Scientist: The target is a YdaS family helix-turn-helix protein from Variovorax, and the starting design is a 68-residue minibinder.

Target sequence: MSKPKLINPEAEVLRVRNRAVLLRVVNVLGSQAAAGAACGKTQGHFSHWLKAGMVPAEHCPALEGATRAKGQVVYCEEMRPDVPWRHVRDWPLTWCANEGTCAHA

Starting design: SSESVLKLAEIIDKYLDEELTSEELVEALEDEGLDEYFVKKLKEAVKKNGGNKFSIAVLLPYILVQAQ

Modelled complex:
């Protein structure tokens, strides 16, 4: 039985706000394809995030860097205000080494 | 408050889905009581660049934050 139908106005407003922020990213970078490429992903991935109003937190730094390079920065804090970016930026790189190849010296 | 901001969010969501033109967005937001400061800014953005989506997109998050 199942999921109740629940409307949370604050969550819906945040979703739409996030969509507007992601539209700004697209306009700064020139296209959804360019935004996807900044993340190492396709236009289709970015289009999905734009429709959902949520970009994965791991891609926010790449988008921030790309928009900064264009002179119209969009910060991680704008794209994912729910993420404690101050603490994320302090995380040790050992997490990354366990999940991939970021153990370069 | 919540109901007011939700109505604005619904209008903005339609615009982001391309169901509204930039001109229709501004009219709908104005009809819902959007503050005249933002109405003026949106009208300027529509007029100046023919509804350039960048100029409008810059304003939308502020509209939602201020309308809380």
């Amino acid at each position: 039985m199942s999921k109740p139908k629940l409307i949370n106005p604050e969550a819906e407003v945040l979703r739409v706000r996030n969509r507007a922020v992601l539209l700004r990213v697209v306009n700064v970078l020139g296209s959804q394809a360019a935004a996807g490429a900044a993340c190492g992903k396709t236009q289709g991935h970015f289009s999905h995030w734009l429709k959902a109003g949520m970009v994965p937190a791991e891609h926010c730094p790449a988008l921030e860097g790309a928009t900064r390079a264009k002179g119209q920065v969009v910060y991680c804090e704008e794209m994912r205000p729910d993420v404690p970016w101050r603490h994320v930026r302090d995380w040790p790189l050992t997490w990354c080494a366990n999940e991939g190849t970021c153990a370069h010296a | 408050s919540s109901e007011s901001v939700l109505k604005l969010a619904e209008i903005i969501d339609k615009y982001l889905d391309e169901e509204l033109t930039s001109e229709e967005l501004v009219e709908a937001l104005e009809d819902e009581g959007l503050d005249e400061y933002f109405v003026k800014k949106l009208k300027e953005a529509v007029k100046k660049n023919g509804g350039n989506k960048f100029s409008i997109a810059v304003l939308l998050p502020y509209i939602l934050v201020q309308a809380q």

Where does the binder sit?

Colleague: Its helices 1 and 4 lie against a mostly helical site running from target P9 to V28, where hydrophobic side chains are interspersed with arginines and glutamates. All the structures and binding effects we discuss come from computation, not measurement.

Scientist: Binder D13 forms salt bridges with target R15 and R19 and touches V16, but sits near the like-charged E12. Tell me what D to W at position 13 does to affinity.

Colleague: It lowers predicted affinity, and no reliable pose emerges. Losing the salt bridges probably costs more than relieving the repulsion gains.

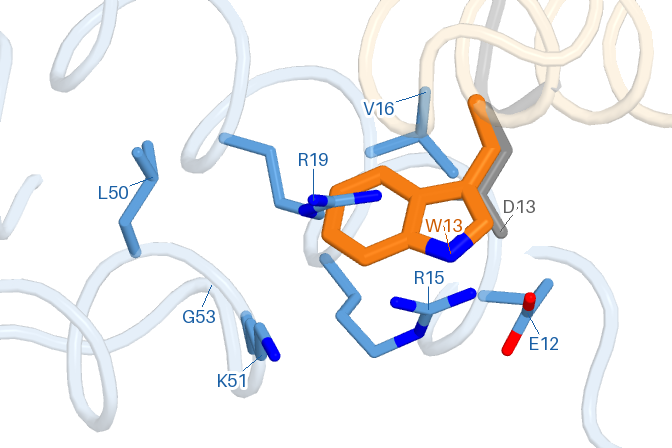
D to W at position 13, overlaid on the earlier pose, with the old side chain gray, the new one orange and target residues including E12, R15, V16 and R19 blue. These views use one predicted model apiece and draw its polar contacts as dashes; the text follows the consensus of the predictions, so the two can differ.

Scientist: The next mutant pairs D to L at position 13 with F to L at position 54, where the ring rests on target R24, N27, V28 and Q72. Is binding tighter or looser than at the start?

Colleague: Looser, by prediction, with no dependable pose. The missing aspartate is again a suspect, though either substitution could contribute.

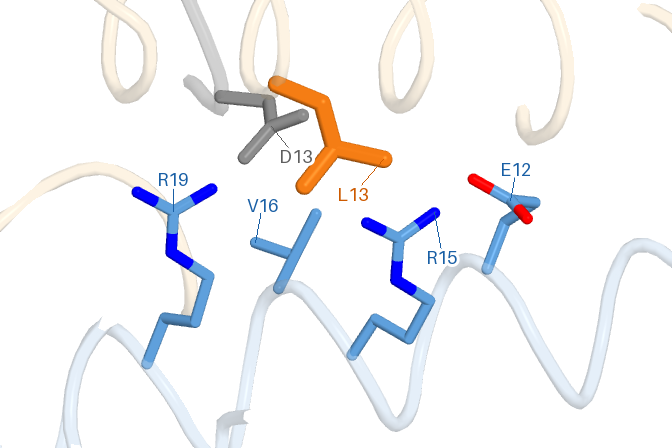
D to L at position 13, beside target E12, R15, V16 and R19.

Scientist: In binder helix 4, K53 grazes target N27 and A57 touches target L23. Describe binding with K to D at position 53 and A to T at position 57.

Colleague: It is predicted to be weaker than at the start. The binder's placement is uncertain, so contacts cannot explain why.

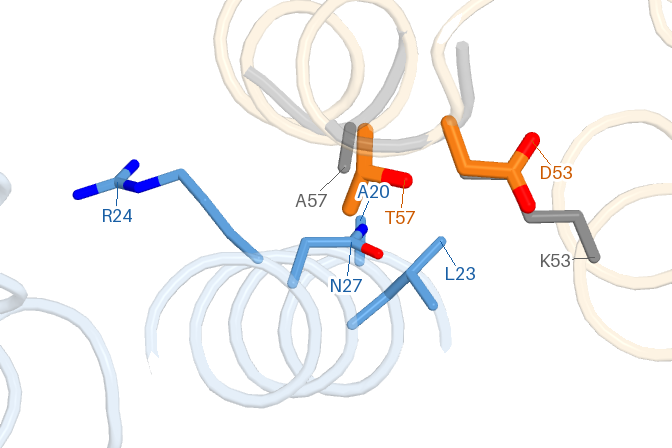
K to D at position 53 and A to T at position 57, overlaid on the earlier pose near target L23, R24 and N27.

Scientist: Binder S2, early in helix 1, has no lasting contact with the target. What does S to M at position 2 do to affinity?

Colleague: It raises predicted affinity, making this the best design so far. The methionine lies against target P9 and E10, so its longer side chain probably extends the interface to surface that serine cannot cover.

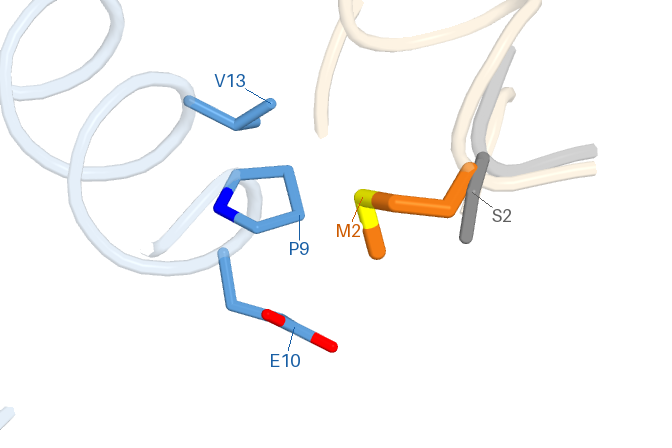
S to M at position 2, beside target P9, E10 and V13.

Scientist: Keeping that methionine, take L to E at position 60, where the helix 4 leucine rests on target A20. Is binding tighter or looser?

Colleague: Far looser in the prediction, and no trustworthy pose is found. A likely cause is that glutamate must shed water to sit against an alanine, which offers its charge nothing in return.

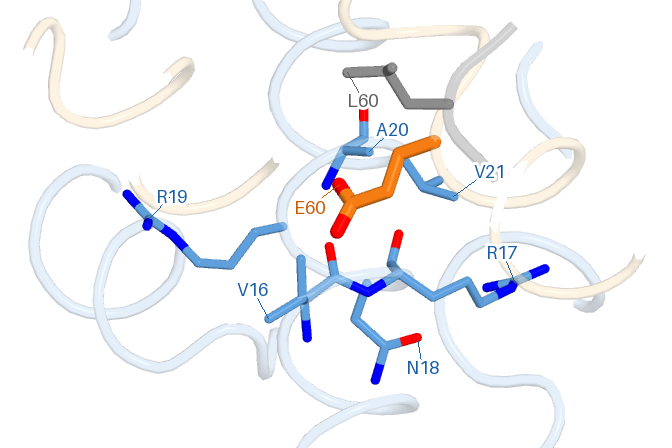
L to E at position 60, overlaid on the earlier pose near target V16, R17, R19 and A20.

Scientist: Binder L16 touches target R19, A20 and L23, while binder A57 now touches target L23 and R24. How do L to M at position 16 and A to L at position 57 compare with the best design so far?

Colleague: The mutant is predicted to bind far more tightly, and both substitutions carry forward. Binder M16 keeps its neighbours and adds target V16, while binder L57 meets the same residues with a larger side chain. Both plausibly fill space around target L23, but their contributions cannot be separated.

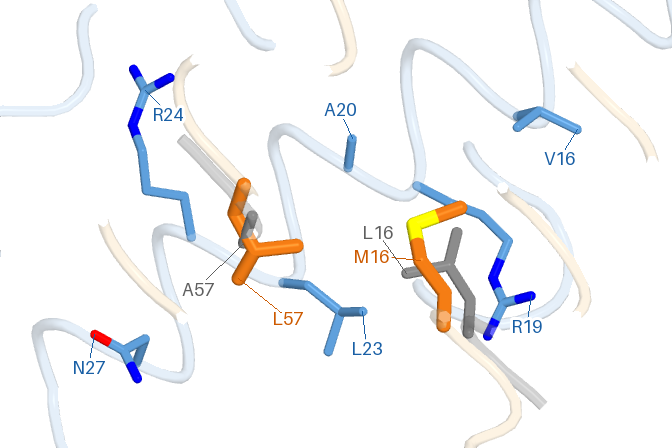
L to M at position 16 and A to L at position 57, with target V16, R19, A20, L23 and R24.

Scientist: Binder L6 lies against target P9 and E12, and binder L60 against target A20. Tell me what L to A at position 6 with L to F at position 60 does to affinity.

Colleague: The pair lowers computed affinity. The alanine makes no stable contact, and the phenylalanine only brushes target V16. The binder shifts, its V5 and A9 leaving target V13 and its M2 leaving target E10. New contacts, including binder V5 with target P9 and E12, apparently fail to compensate.

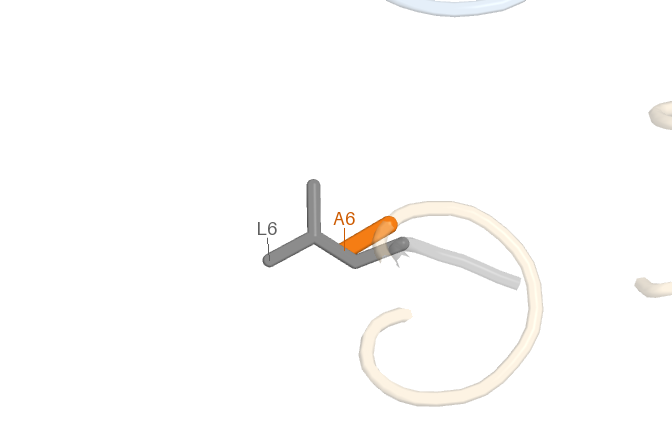
L to A at position 6, with the old binder overlaid on the new pose and no target residue near enough to draw.

Scientist: Binder M2 covers target P9 and E10, and the binder's terminal Q68 skims target V13. With M to K at position 2 and Q to V at position 68, is binding tighter or looser?

Colleague: Looser, as modelled. The lysine forms a salt bridge with target E10 but gives up P9, and the valine has no persistent contact. Covering the proline may be worth more than an ion pair, though the second substitution clouds that reading.

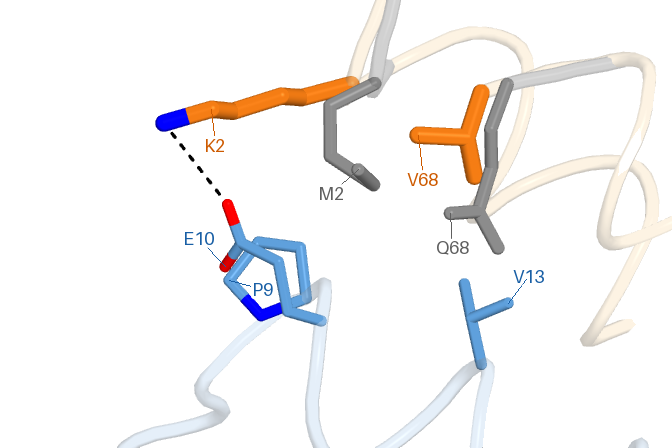
M to K at position 2 and Q to V at position 68, with target P9, E10 and V13.

Scientist: Binder L57 sits against target L23 and R24. Describe binding with L to F at position 57.

Colleague: Predicted binding is about the same, so leucine stays. The ring touches the same residues, suggesting there is room for extra bulk but little to gain from it.

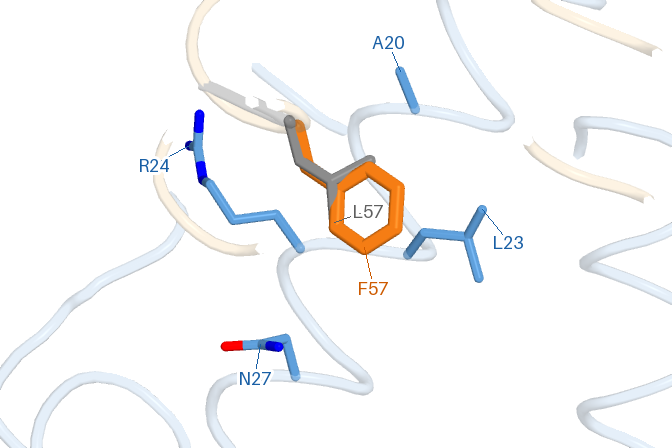
L to F at position 57, beside target A20, L23, R24 and N27.

Scientist: Binder D17, in helix 1, forms a salt bridge with target R19. What does D to Y at position 17 do to affinity?

Colleague: It lowers the expected affinity. Tyrosine leans on target R19 and hydrogen bonds to it, but a neutral partner seems to suit that arginine less than a negative one.

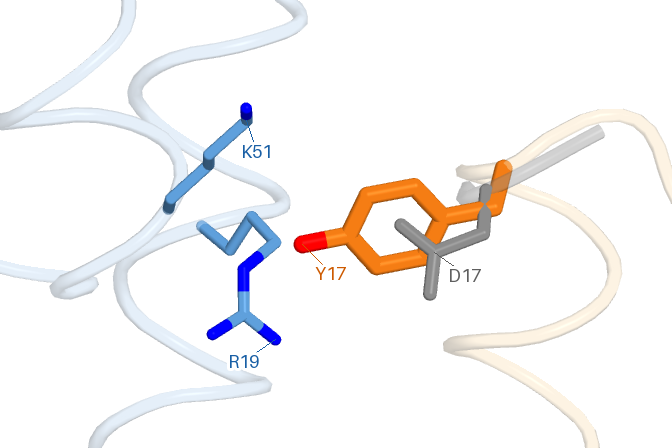
D to Y at position 17, with target R19 and K51.

Scientist: Binder M16 nestles among target V16, R19, A20 and L23. Does M to D at position 16 tighten or loosen binding?

Colleague: It loosens predicted binding greatly, leaving no convincing pose. Despite the nearby arginine, this patch is mostly hydrophobic, and a short, charged side chain probably leaves it unfilled.

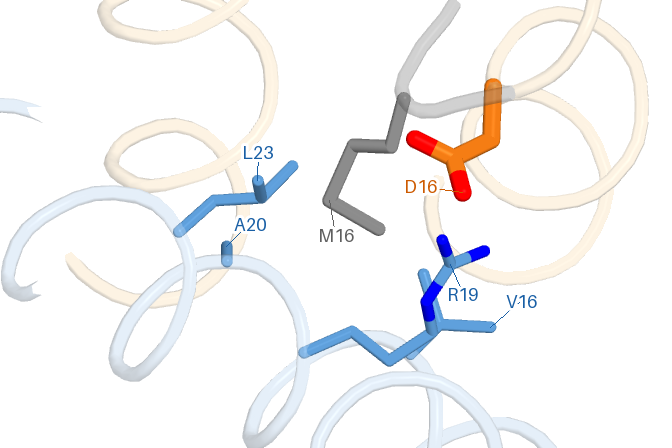
M to D at position 16, overlaid on the earlier pose near target V16, R19, A20 and L23.

Scientist: Binder F54 contacts target R24, N27, V28 and Q72. How does F to N at position 54 compare with the best design so far?

Colleague: It is predicted to bind more tightly, and it carries forward. Asparagine gives up target V28 and Q72 but stays against R24 and N27, hydrogen bonding to the R24 backbone and to N27. Binder P61 also picks up target R17. The hydrogen bonds likely repay the loss of the ring.

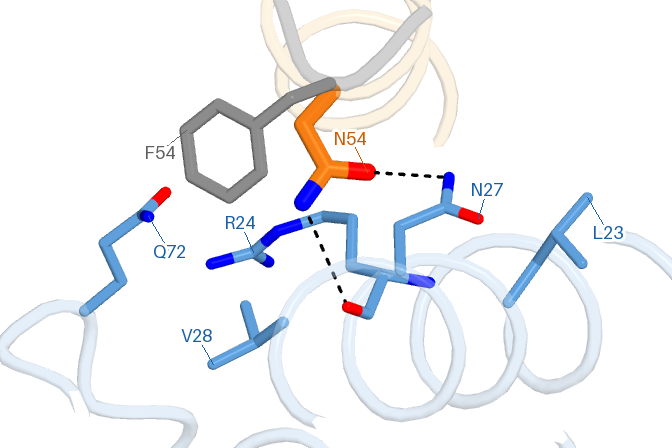
F to N at position 54, with target R24, N27, V28 and Q72.

Scientist: Return to binder L6, on target P9 and E12. Tell me what L to Y at position 6 does to affinity.

Colleague: It lowers modelled affinity. Tyrosine keeps target E12, trades P9 for K5 and hydrogen bonds to the target's I7 backbone. Binder V5 and A9 find other contacts but lose target V13, and binder M2 loses target E10. The new hydrogen bond seems to come at the expense of helix 1's fit.

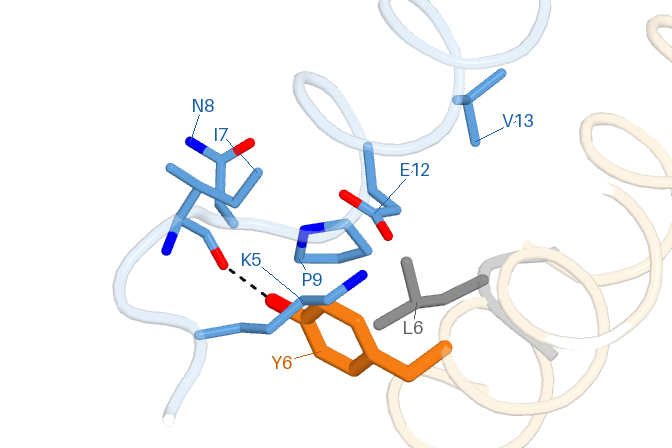
L to Y at position 6, with target K5, I7, P9, E12 and V13.

Scientist: Now combine L to A at position 6 with L to M at position 57, replacing the leucines on target P9 and E12 and on target L23 and R24. Tighter or looser?

Colleague: Much looser, the prediction says. The alanine touches target I7 instead, and the methionine keeps only target L23. The binder moves, and helix 1 again loses contacts with target V13 and E10. That recurring pattern points toward position 6, without clearing position 57.

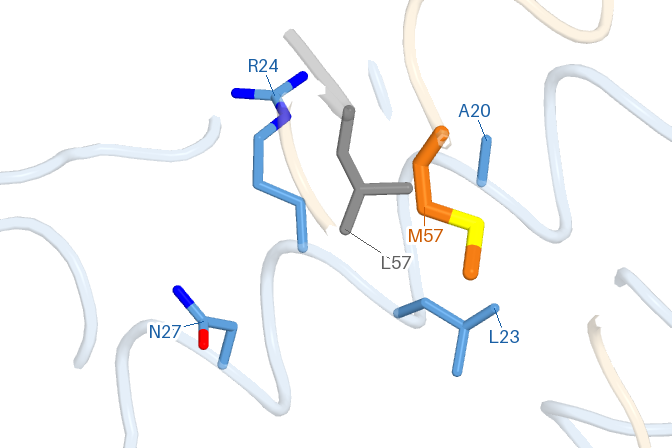
L to M at position 57, beside target A20, L23, R24 and N27.

Scientist: Binder A9 sits against target V13 and V16, while binder E10 just reaches target K3. Describe binding with A to S at position 9 and E to H at position 10.

Colleague: It is computed to be far weaker, with no well-defined pose. A hydroxyl may be poorly suited to lying against the valines, but the histidine could also be responsible.

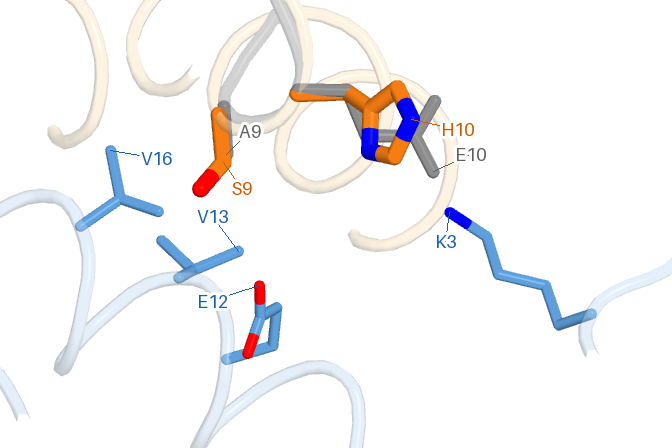
A to S at position 9 and E to H at position 10, overlaid on the earlier pose near target K3, E12, V13 and V16.

Scientist: With binder L6 on target P9 and E12, and binder K53 grazing target N27, what do L to I at position 6 and K to Y at position 53 do to affinity?

Colleague: They lower predicted affinity sharply. Isoleucine keeps only target P9, tyrosine settles on target N27, and binder N54 loses its hydrogen bond to the target's R24 backbone. Both ends of the interface may suffer, though neither substitution is tested alone.

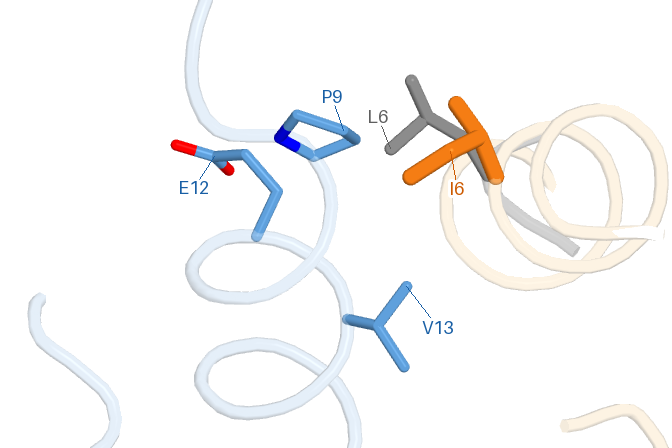
L to I at position 6, beside target P9, E12 and V13.

Scientist: Which design comes out best overall?

Colleague: The one carrying S to M at position 2, L to M at position 16, F to N at position 54 and A to L at position 57. It is predicted to bind far better than the start, with a confidently modelled interface.

Final design: SMESVLKLAEIIDKYMDEELTSEELVEALEDEGLDEYFVKKLKEAVKKNGGNKNSILVLLPYILVQAQ

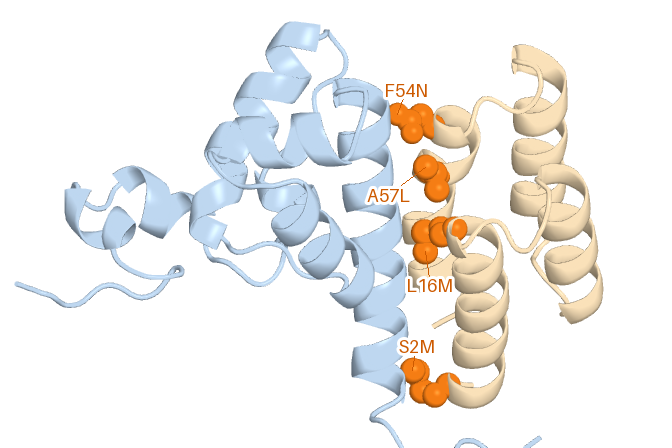
The final complex, with the target pale blue, the binder pale orange and side chains that differ from the start as orange spheres.

Scientist: So what does this target want from a binder?

Colleague: The predictions favor a hydrophobic strip over target P9, V13, V16, A20 and L23. On binder helix 1, that means methionine at 2, leucine at 6, probably alanine at 9, and methionine at 16. On helix 4, it means leucine at 60 and leucine or phenylalanine at 57. Binder V5, I12, V58, P61 and L64 complete the strip but are never varied. Beside it, the predictions favor matched polar partners: binder aspartates at 13 and 17 for the target's arginines, and asparagine at 54 to hydrogen bond with target N27 and the R24 backbone.

They argue against acidic side chains at binder positions 16 and 60, and against trading either aspartate for a bulky neutral residue. They also discourage replacing binder L6, since every mutant that does so fares worse, although only tyrosine is tried there on its own.